# Tuning a nanobody against a Fibrobacter killer family protein

The target, a plasmid maintenance system killer family protein from Fibrobacter: MANGGGVLKIEFRDKELEHCATDEAYAIRRMGKKRAICYRNRIFSLISAENFADLLHYPGRFHELVGNRKGQWACDLDQPYRLIIWGAEPDKAVIWAEVTEAEVIEIVDYHK

The starting binder, a nanobody: QVQLVESGGGVVQPGRSLRLSCAASGFTGRILMMGWYRQAPGKQRELVASIAIGGGTTNYADSVKGRFTISRDNSKNTMYLQMNSLKPEDTAVYYCATIYPVPSLSRIYIHWGQGTQVTVSS

Computed backbone of the complex, before any changes:
Amino acid sequence: MANGGGVLKIEFRDKELEHCATDEAYAIRRMGKKRAICYRNRIFSLISAENFADLLHYPGRFHELVGNRKGQWACDLDQPYRLIIWGAEPDKAVIWAEVTEAEVIEIVDYHK
Amino acid sequence: QVQLVESGGGVVQPGRSLRLSCAASGFTGRILMMGWYRQAPGKQRELVASIAIGGGTTNYADSVKGRFTISRDNSKNTMYLQMNSLKPEDTAVYYCATIYPVPSLSRIYIHWGQGTQVTVSS
Repeated sequence: MANGGGVLKIEFRDKELEHCATDEAYAIRRMGKKRAICYRNRIFSLISAENFADLLHYPGRFHELVGNRKGQWACDLDQPYRLIIWGAEPDKAVIWAEVTEAEVIEIVDYHK
Repeated sequence: QVQLVESGGGVVQPGRSLRLSCAASGFTGRILMMGWYRQAPGKQRELVASIAIGGGTTNYADSVKGRFTISRDNSKNTMYLQMNSLKPEDTAVYYCATIYPVPSLSRIYIHWGQGTQVTVSS
């Protein structure tokens, strides 16, 4: 495709997170302005990317998780929050440049 | 049916300015974000600047902060990118994009324009 029309498809596990992605005022009321802006920017990065490997070049420190979250990715929101994204089943050999579907799972506060 | 038309690209010398325009038409729903992306030969597409519709929050790539300004004309559904102090590394095809929801499918989508070439060289 000549114009870079690649699409990482996004689904939301949580309807609250979907609503926050599609309504800025709602997101601000639910998670505060700073987190809402960060979260929505990360969602916009996800839908802009062609595949998971592409995310490594986006702001927000997108990276694959290990251990019991293998197959999932994280990126930064406002400290200490991170966004968790499902990409692939654990225990599979994964070529991230070929993974084009993502599921937004949750926001975590990993100081708690 | 959905149309994004970019204009304003060209060839300029380093240190000069260009202003890109993106006119959007054919959208029947709500646009969430409009943005400019760029792709240089052999490189991946990257976000340059975006503006969230509603709140007007802007976001810029670090490499363009302080030099580029994104803005929107509310009355014309048109987005602009003012590019000042252009450098050879800004050479790329610049794409306009819109992100919009399709509530009946519980999905968000991105639509890309055709692109406009910006070349910065002496």

The site centers on a target helix carrying the hydrophobic Ile37, Phe44 and Ile47, along with Ser48. Beside it lies a more polar patch formed by target Glu18, Thr22 and Glu24. The nanobody covers this surface with its three binding loops (CDR1, CDR2 and CDR3) and part of its framework. Residues are numbered sequentially along each chain, not by an antibody scheme.

All structures and binding effects here come from computation rather than measurement. Each round starts from the best design so far, the parent sequence, and is compared with it.

## Round 1: p.Ala52Trp

Binder Ala52, in CDR2, only grazes target Glu24. The predicted outcome of p.Ala52Trp is a large loss of binding. No reliable bound structure emerges, so contacts cannot explain the loss. This parent sequence may have trouble accommodating the large ring.

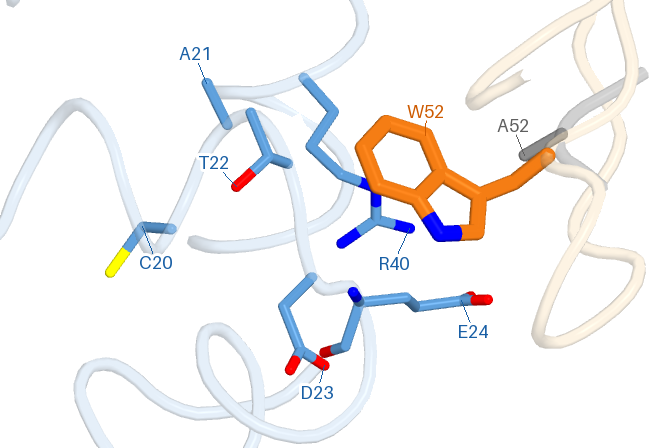
The p.Ala52Trp substitution near target Glu24 and Arg40, with the old side chain in gray, the new one in orange and target residues in blue. The close-ups each come from a single predicted structure, whose polar contacts are dashed; the description keeps to bonds found in a majority of the models.

## Round 2: p.Ile99Leu

In CDR3, Ile99 rests against target Phe44 and Ile47. The p.Ile99Leu substitution is expected to lower affinity sharply, and the variant cannot be placed on the target with confidence. Leucine is just as large and similarly hydrophobic but branches farther from the backbone, so shape probably matters here.

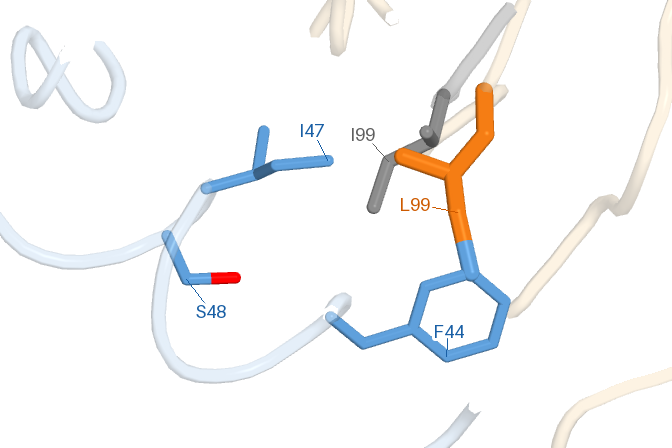
The p.Ile99Leu substitution beside target Phe44, Ile47 and Ser48.

## Round 3: p.Gly55Asp

The backbone of CDR2 Gly55 hydrogen bonds to target Glu24. Given p.Gly55Asp, the variant is expected to fall short of the parent sequence in binding. The hydrogen bond gives way to a negative charge close to Glu24, making repulsion a likely cause. Elsewhere, binder Arg107 approaches the similarly charged target Lys9, and binder Ile110 loses touch with target Ser48.

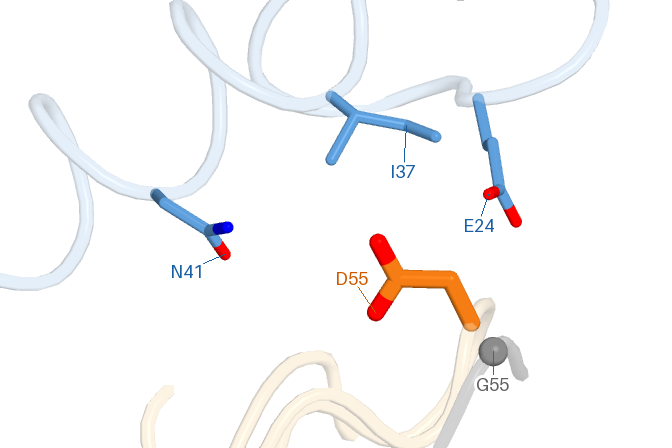
The p.Gly55Asp substitution near target Glu24, Ile37 and Asn41, with the old binder overlaid on the new pose.

## Round 4: p.Thr57Ile

Thr57, also in CDR2, leans on target Ile37. When p.Thr57Ile is introduced, predicted binding declines. Isoleucine keeps that contact and also presses against target Glu24, while binder Arg107 again nears target Lys9. A purely hydrocarbon side chain is probably a poorer neighbor for glutamate than one with a hydroxyl.

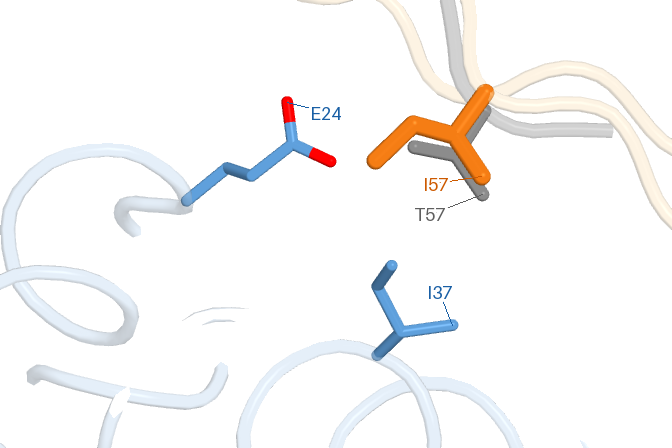
The p.Thr57Ile substitution with target Glu24 and Ile37.

## Round 5: p.Ser104Arg

Ser104 in CDR3 makes no lasting contact with the target. The computed outcome of p.Ser104Arg is no real change in binding. Arginine finds no steady partner either, which may explain why its length and charge matter so little. The parent sequence keeps serine.

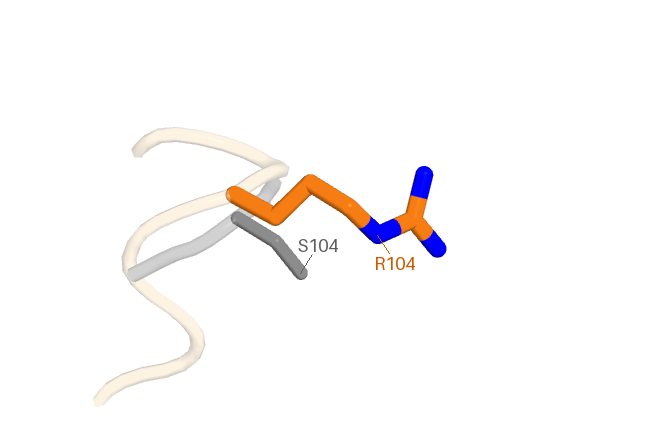
The p.Ser104Arg substitution, with no target residue close enough to draw.

## Round 6: p.Thr57Val

This round returns to binder Thr57 and its contact with target Ile37. The p.Thr57Val substitution is expected to lower affinity greatly, and it yields no dependable model of the complex. Valine has nearly the shape of threonine, with a methyl in place of the hydroxyl. Together with the isoleucine result, this suggests that the polar group matters.

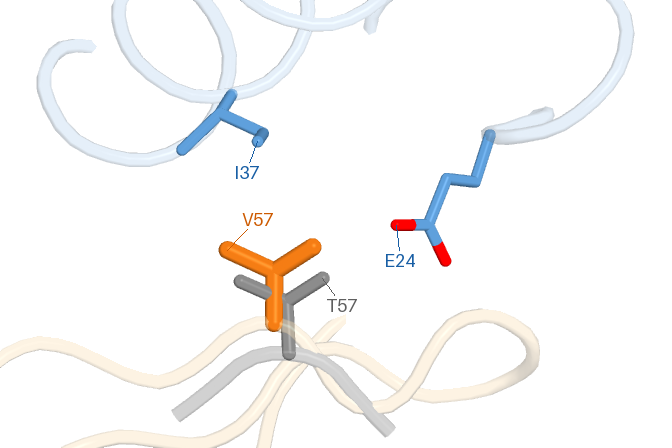
The p.Thr57Val substitution next to target Glu24 and Ile37.

## Round 7: p.Met33Ile

Met33 in CDR1 lies against target Phe44. With p.Met33Ile, the variant is expected to bind far less well than the parent sequence. Its position on the target is uncertain, but a flexible, unbranched methionine plausibly fits around the aromatic ring in a way that isoleucine cannot.

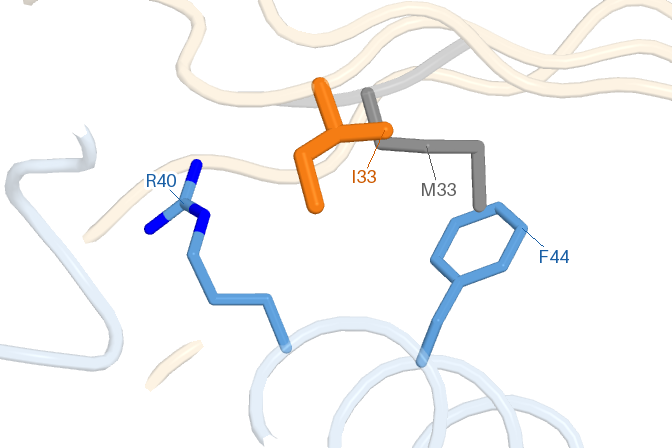
The p.Met33Ile substitution near target Arg40 and Phe44.

## Round 8: p.Ala52Tyr

Binder Ala52 sits at the edge of target Glu24. When p.Ala52Tyr enters the parent sequence, predicted binding declines steeply. As with tryptophan, there is no trustworthy complex to inspect. A bulky ring seems hard to fit here, given the rest of this sequence.

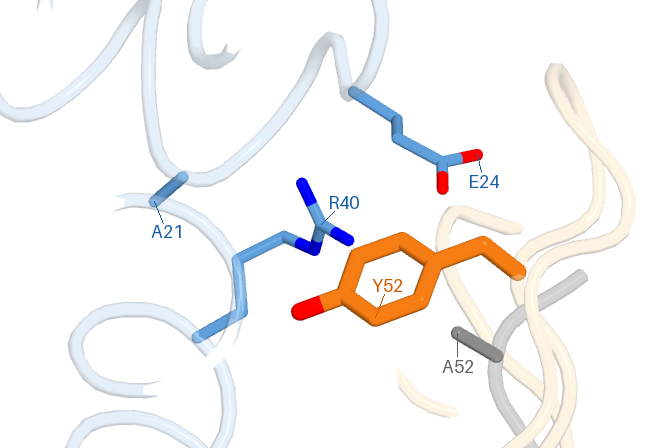
The p.Ala52Tyr substitution with target Ala21, Glu24 and Arg40.

## Round 9: p.Arg30Tyr and p.Ser106Thr

Arg30 in CDR1 hydrogen bonds to the backbone of target Thr22, while Ser106 in CDR3 brushes target Glu18. The predicted outcome of p.Arg30Tyr with p.Ser106Thr is a loss of binding. Both new residues preserve the old interactions, and binder Ile110 adds a contact with target Val7. The contacts do not explain the loss, and neither substitution can be singled out.

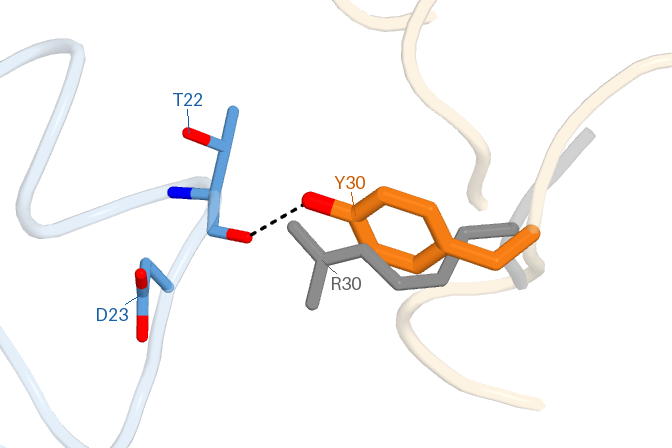
The p.Arg30Tyr substitution beside target Thr22 and Asp23.

## Round 10: p.Arg30His and p.Ala52Tyr

Binder Arg30 bonds to the target backbone at Thr22, and binder Ala52 lightly touches target Glu24. Together, p.Arg30His and p.Ala52Tyr are expected to lower affinity severely. No convincing bound arrangement appears. Tyr52 alone has a similar effect, so this says little about histidine.

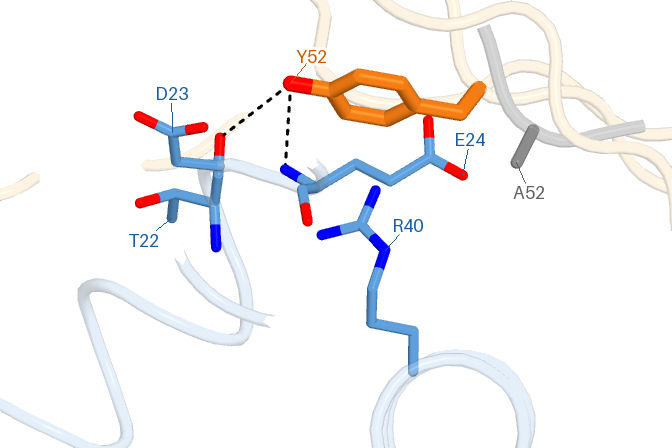
The p.Ala52Tyr substitution near target Thr22, Asp23, Glu24 and Arg40.

## Round 11: p.Arg107Asn and p.Ile110Tyr

In CDR3, Arg107 forms a salt bridge with target Glu11, and Ile110 nestles against target Ile47 and Ser48. Given p.Arg107Asn and p.Ile110Tyr, the variant is expected to fall far short of the parent sequence. Its binding geometry is unresolved. Removing the charge, crowding the helix with a larger ring, or both could be responsible.

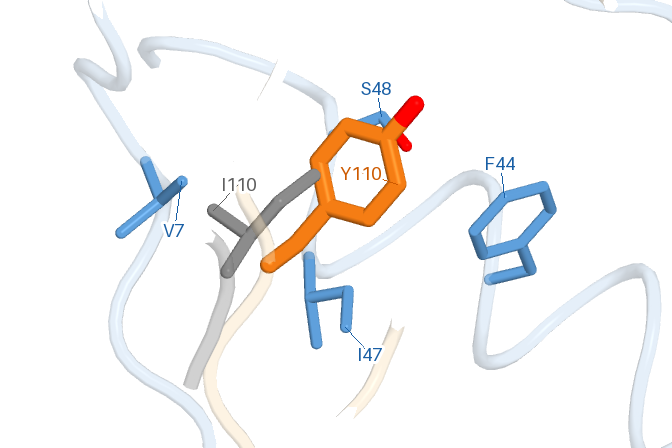
The p.Ile110Tyr substitution among target Val7, Phe44, Ile47 and Ser48.

## Round 12: p.Tyr109Arg

Tyr109 in CDR3 makes only glancing contact with target Ile47. When p.Tyr109Arg is introduced, modelled binding holds steady. Arginine touches Ile47 just as lightly, suggesting a peripheral position that tolerates different chemistry. The starting binder remains the parent sequence.

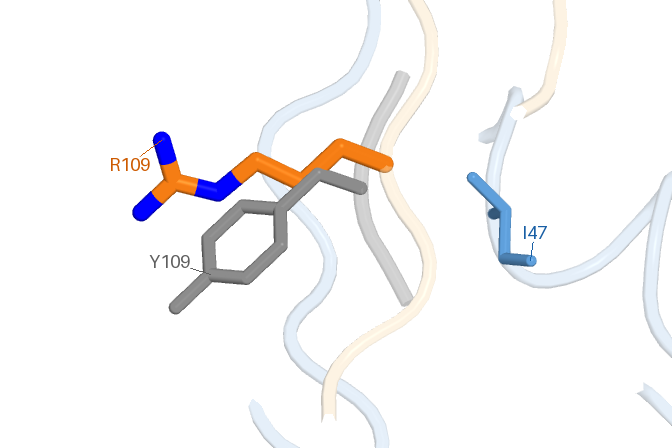
The p.Tyr109Arg substitution next to target Ile47.

## Round 13: p.Asn59Leu and p.Pro101Tyr

Asn59 in CDR2 skims target Asn41, and Pro101 in CDR3 scarcely reaches target Thr22. The predicted outcome of p.Asn59Leu with p.Pro101Tyr is a large gain in binding, and both are carried forward.

Tyr101 lays its ring against Thr22 and hydrogen bonds to target Glu18, while Leu59 still only skims Asn41. The gain comes despite losing the salt bridge from binder Arg107 to target Glu11. A ring tipped with a hydroxyl seems well suited to this polar patch, but the substitutions arrive together and the credit cannot be divided.

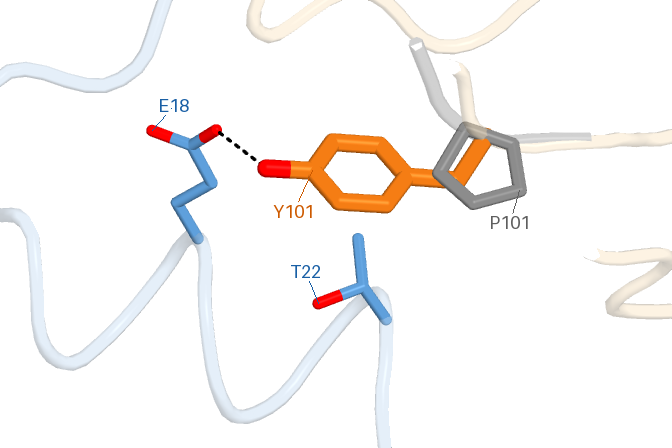
The p.Pro101Tyr substitution with target Glu18 and Thr22.

## Round 14: p.Ala52Trp

In the new parent sequence, Ala52 just reaches target Glu24 and Arg40. Here p.Ala52Trp is expected to raise affinity, and it joins the parent sequence.

The tryptophan spreads across target Glu24, Ile37, Arg40, Asn41 and Phe44, probably burying surface that alanine leaves open. The same substitution brings a large predicted loss in round 1. Leu59 and Tyr101 are the only sequence differences, so one or both may settle the binder in a position that suits the ring.

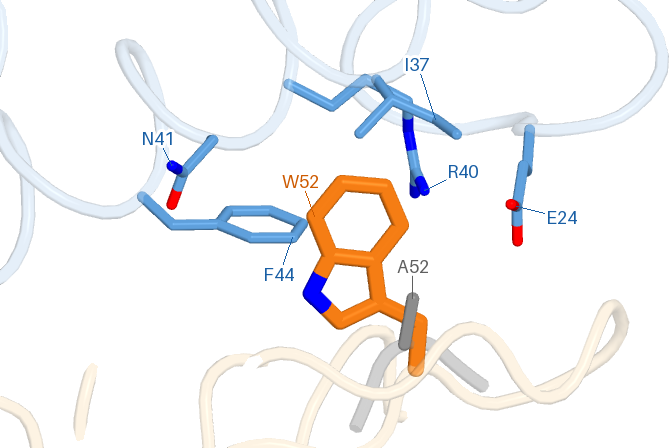
The p.Ala52Trp substitution among target Glu24, Ile37, Arg40, Asn41 and Phe44.

## Round 15: p.Thr57Ser and p.Tyr101Asn

Binder Thr57 now hydrogen bonds to target Glu24, while binder Tyr101 bonds to target Glu18 and rests on Thr22. With p.Thr57Ser and p.Tyr101Asn, the variant is expected to trail the parent sequence by a wide margin.

Ser57 keeps its hydrogen bond, whereas Asn101 touches Thr22 but loses Glu18. The binder shifts: its Arg30, Leu32 and Trp52 part from target Thr22, Phe44 and Ile37, respectively, and its Arg107 meets target Glu11. The shorter side chain at 101 may loosen an anchor, though serine could also contribute.

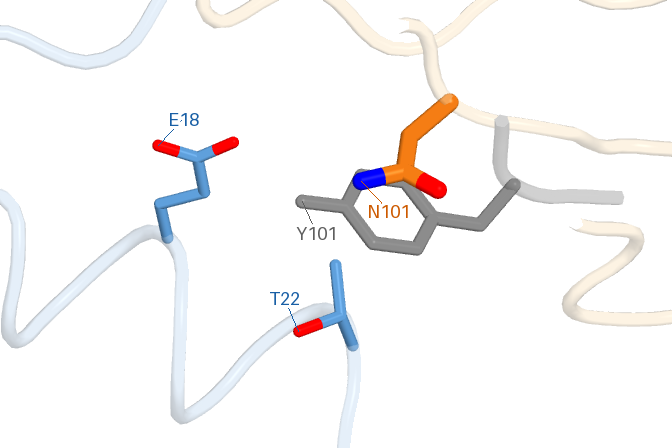
The p.Tyr101Asn substitution beside target Glu18 and Thr22.

## Round 16: p.Trp52Pro and p.Tyr101Phe

Binder Trp52 covers target Glu24 and the helix face from Ile37 to Phe44, and binder Tyr101 engages target Glu18 and Thr22. When p.Trp52Pro and p.Tyr101Phe are introduced, predicted binding drops sharply.

Proline makes no stable target contact. Phenylalanine touches Glu18 and Thr22 but has no hydroxyl for the hydrogen bond. Binder Thr57 also loses its bond to Glu24, and binder Ile110 trades target Gly6 for Val7. Lost packing and lost hydrogen bonds may both count.

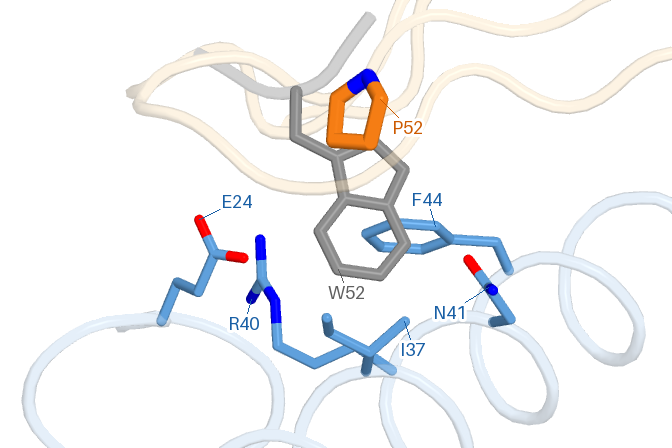
The p.Trp52Pro substitution with target Glu24, Ile37, Arg40, Asn41 and Phe44.

## Round 17: p.Ile99Leu

Binder Ile99 still sits against target Phe44 and Ile47. The computed outcome of p.Ile99Leu is a large loss of binding, as in round 2, so isoleucine stays.

Leucine touches the same target residues, but its neighbors rearrange. Binder Tyr37 gains contact with Phe44, binder Leu32 and Trp52 lose it, and Trp52 also leaves target Ile37. The shape of isoleucine may be what lets the surrounding side chains gather around Phe44.

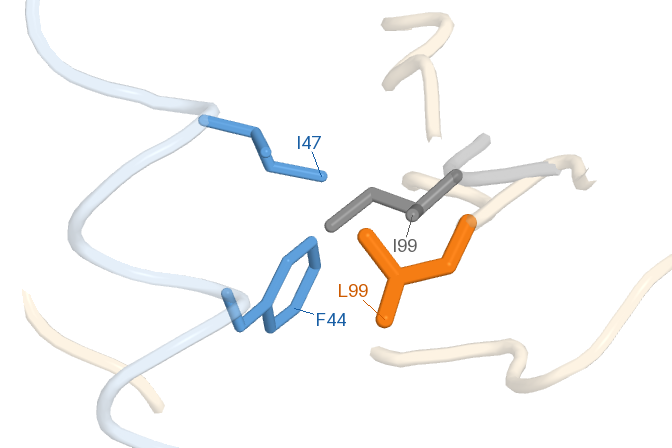
The p.Ile99Leu substitution next to target Phe44 and Ile47.

## The design with p.Ala52Trp, p.Asn59Leu and p.Pro101Tyr

The best design overall comes from round 14 and is predicted to bind far better than the starting nanobody. In its confidently modelled interface, Leu59 also rests against target Asn41.

Its sequence: QVQLVESGGGVVQPGRSLRLSCAASGFTGRILMMGWYRQAPGKQRELVASIWIGGGTTLYADSVKGRFTISRDNSKNTMYLQMNSLKPEDTAVYYCATIYYVPSLSRIYIHWGQGTQVTVSS

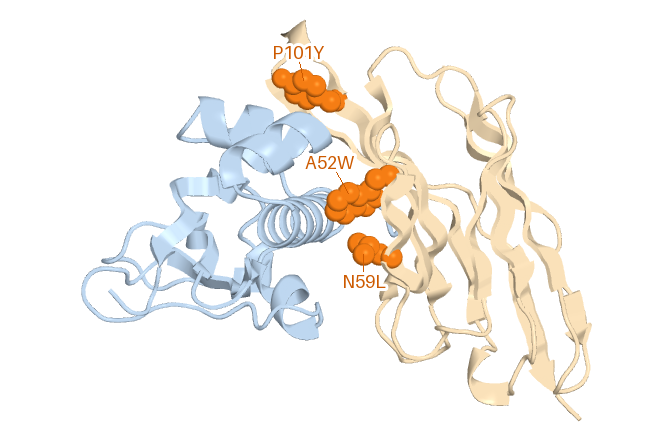
The final complex, with the target in pale blue, the binder in pale orange and side chains that differ from the start as orange spheres.

## What this target wants from a binder

The predictions favor a closely fitted hydrophobic cluster over target Phe44 and Ile47, built from binder Leu32, Met33, Ile99 and Ile110. Tryptophan at 52 extends that cluster, but is favored only in the design that already has Leu59 and Tyr101.

Along the acidic edge, they favor side chains bearing a hydroxyl: binder Thr57 facing target Glu24, and binder Tyr101 reaching target Glu18 while its ring covers Thr22. Binder positions 104 and 109 accept arginine with little predicted effect.

They argue against a negative charge at binder position 55, a purely hydrophobic side chain at 57, and changes in branching at 33 or 99. Around target Phe44, even a conservative substitution can carry a large predicted cost, so side chains there appear to need a matching shape as well as a hydrophobic surface.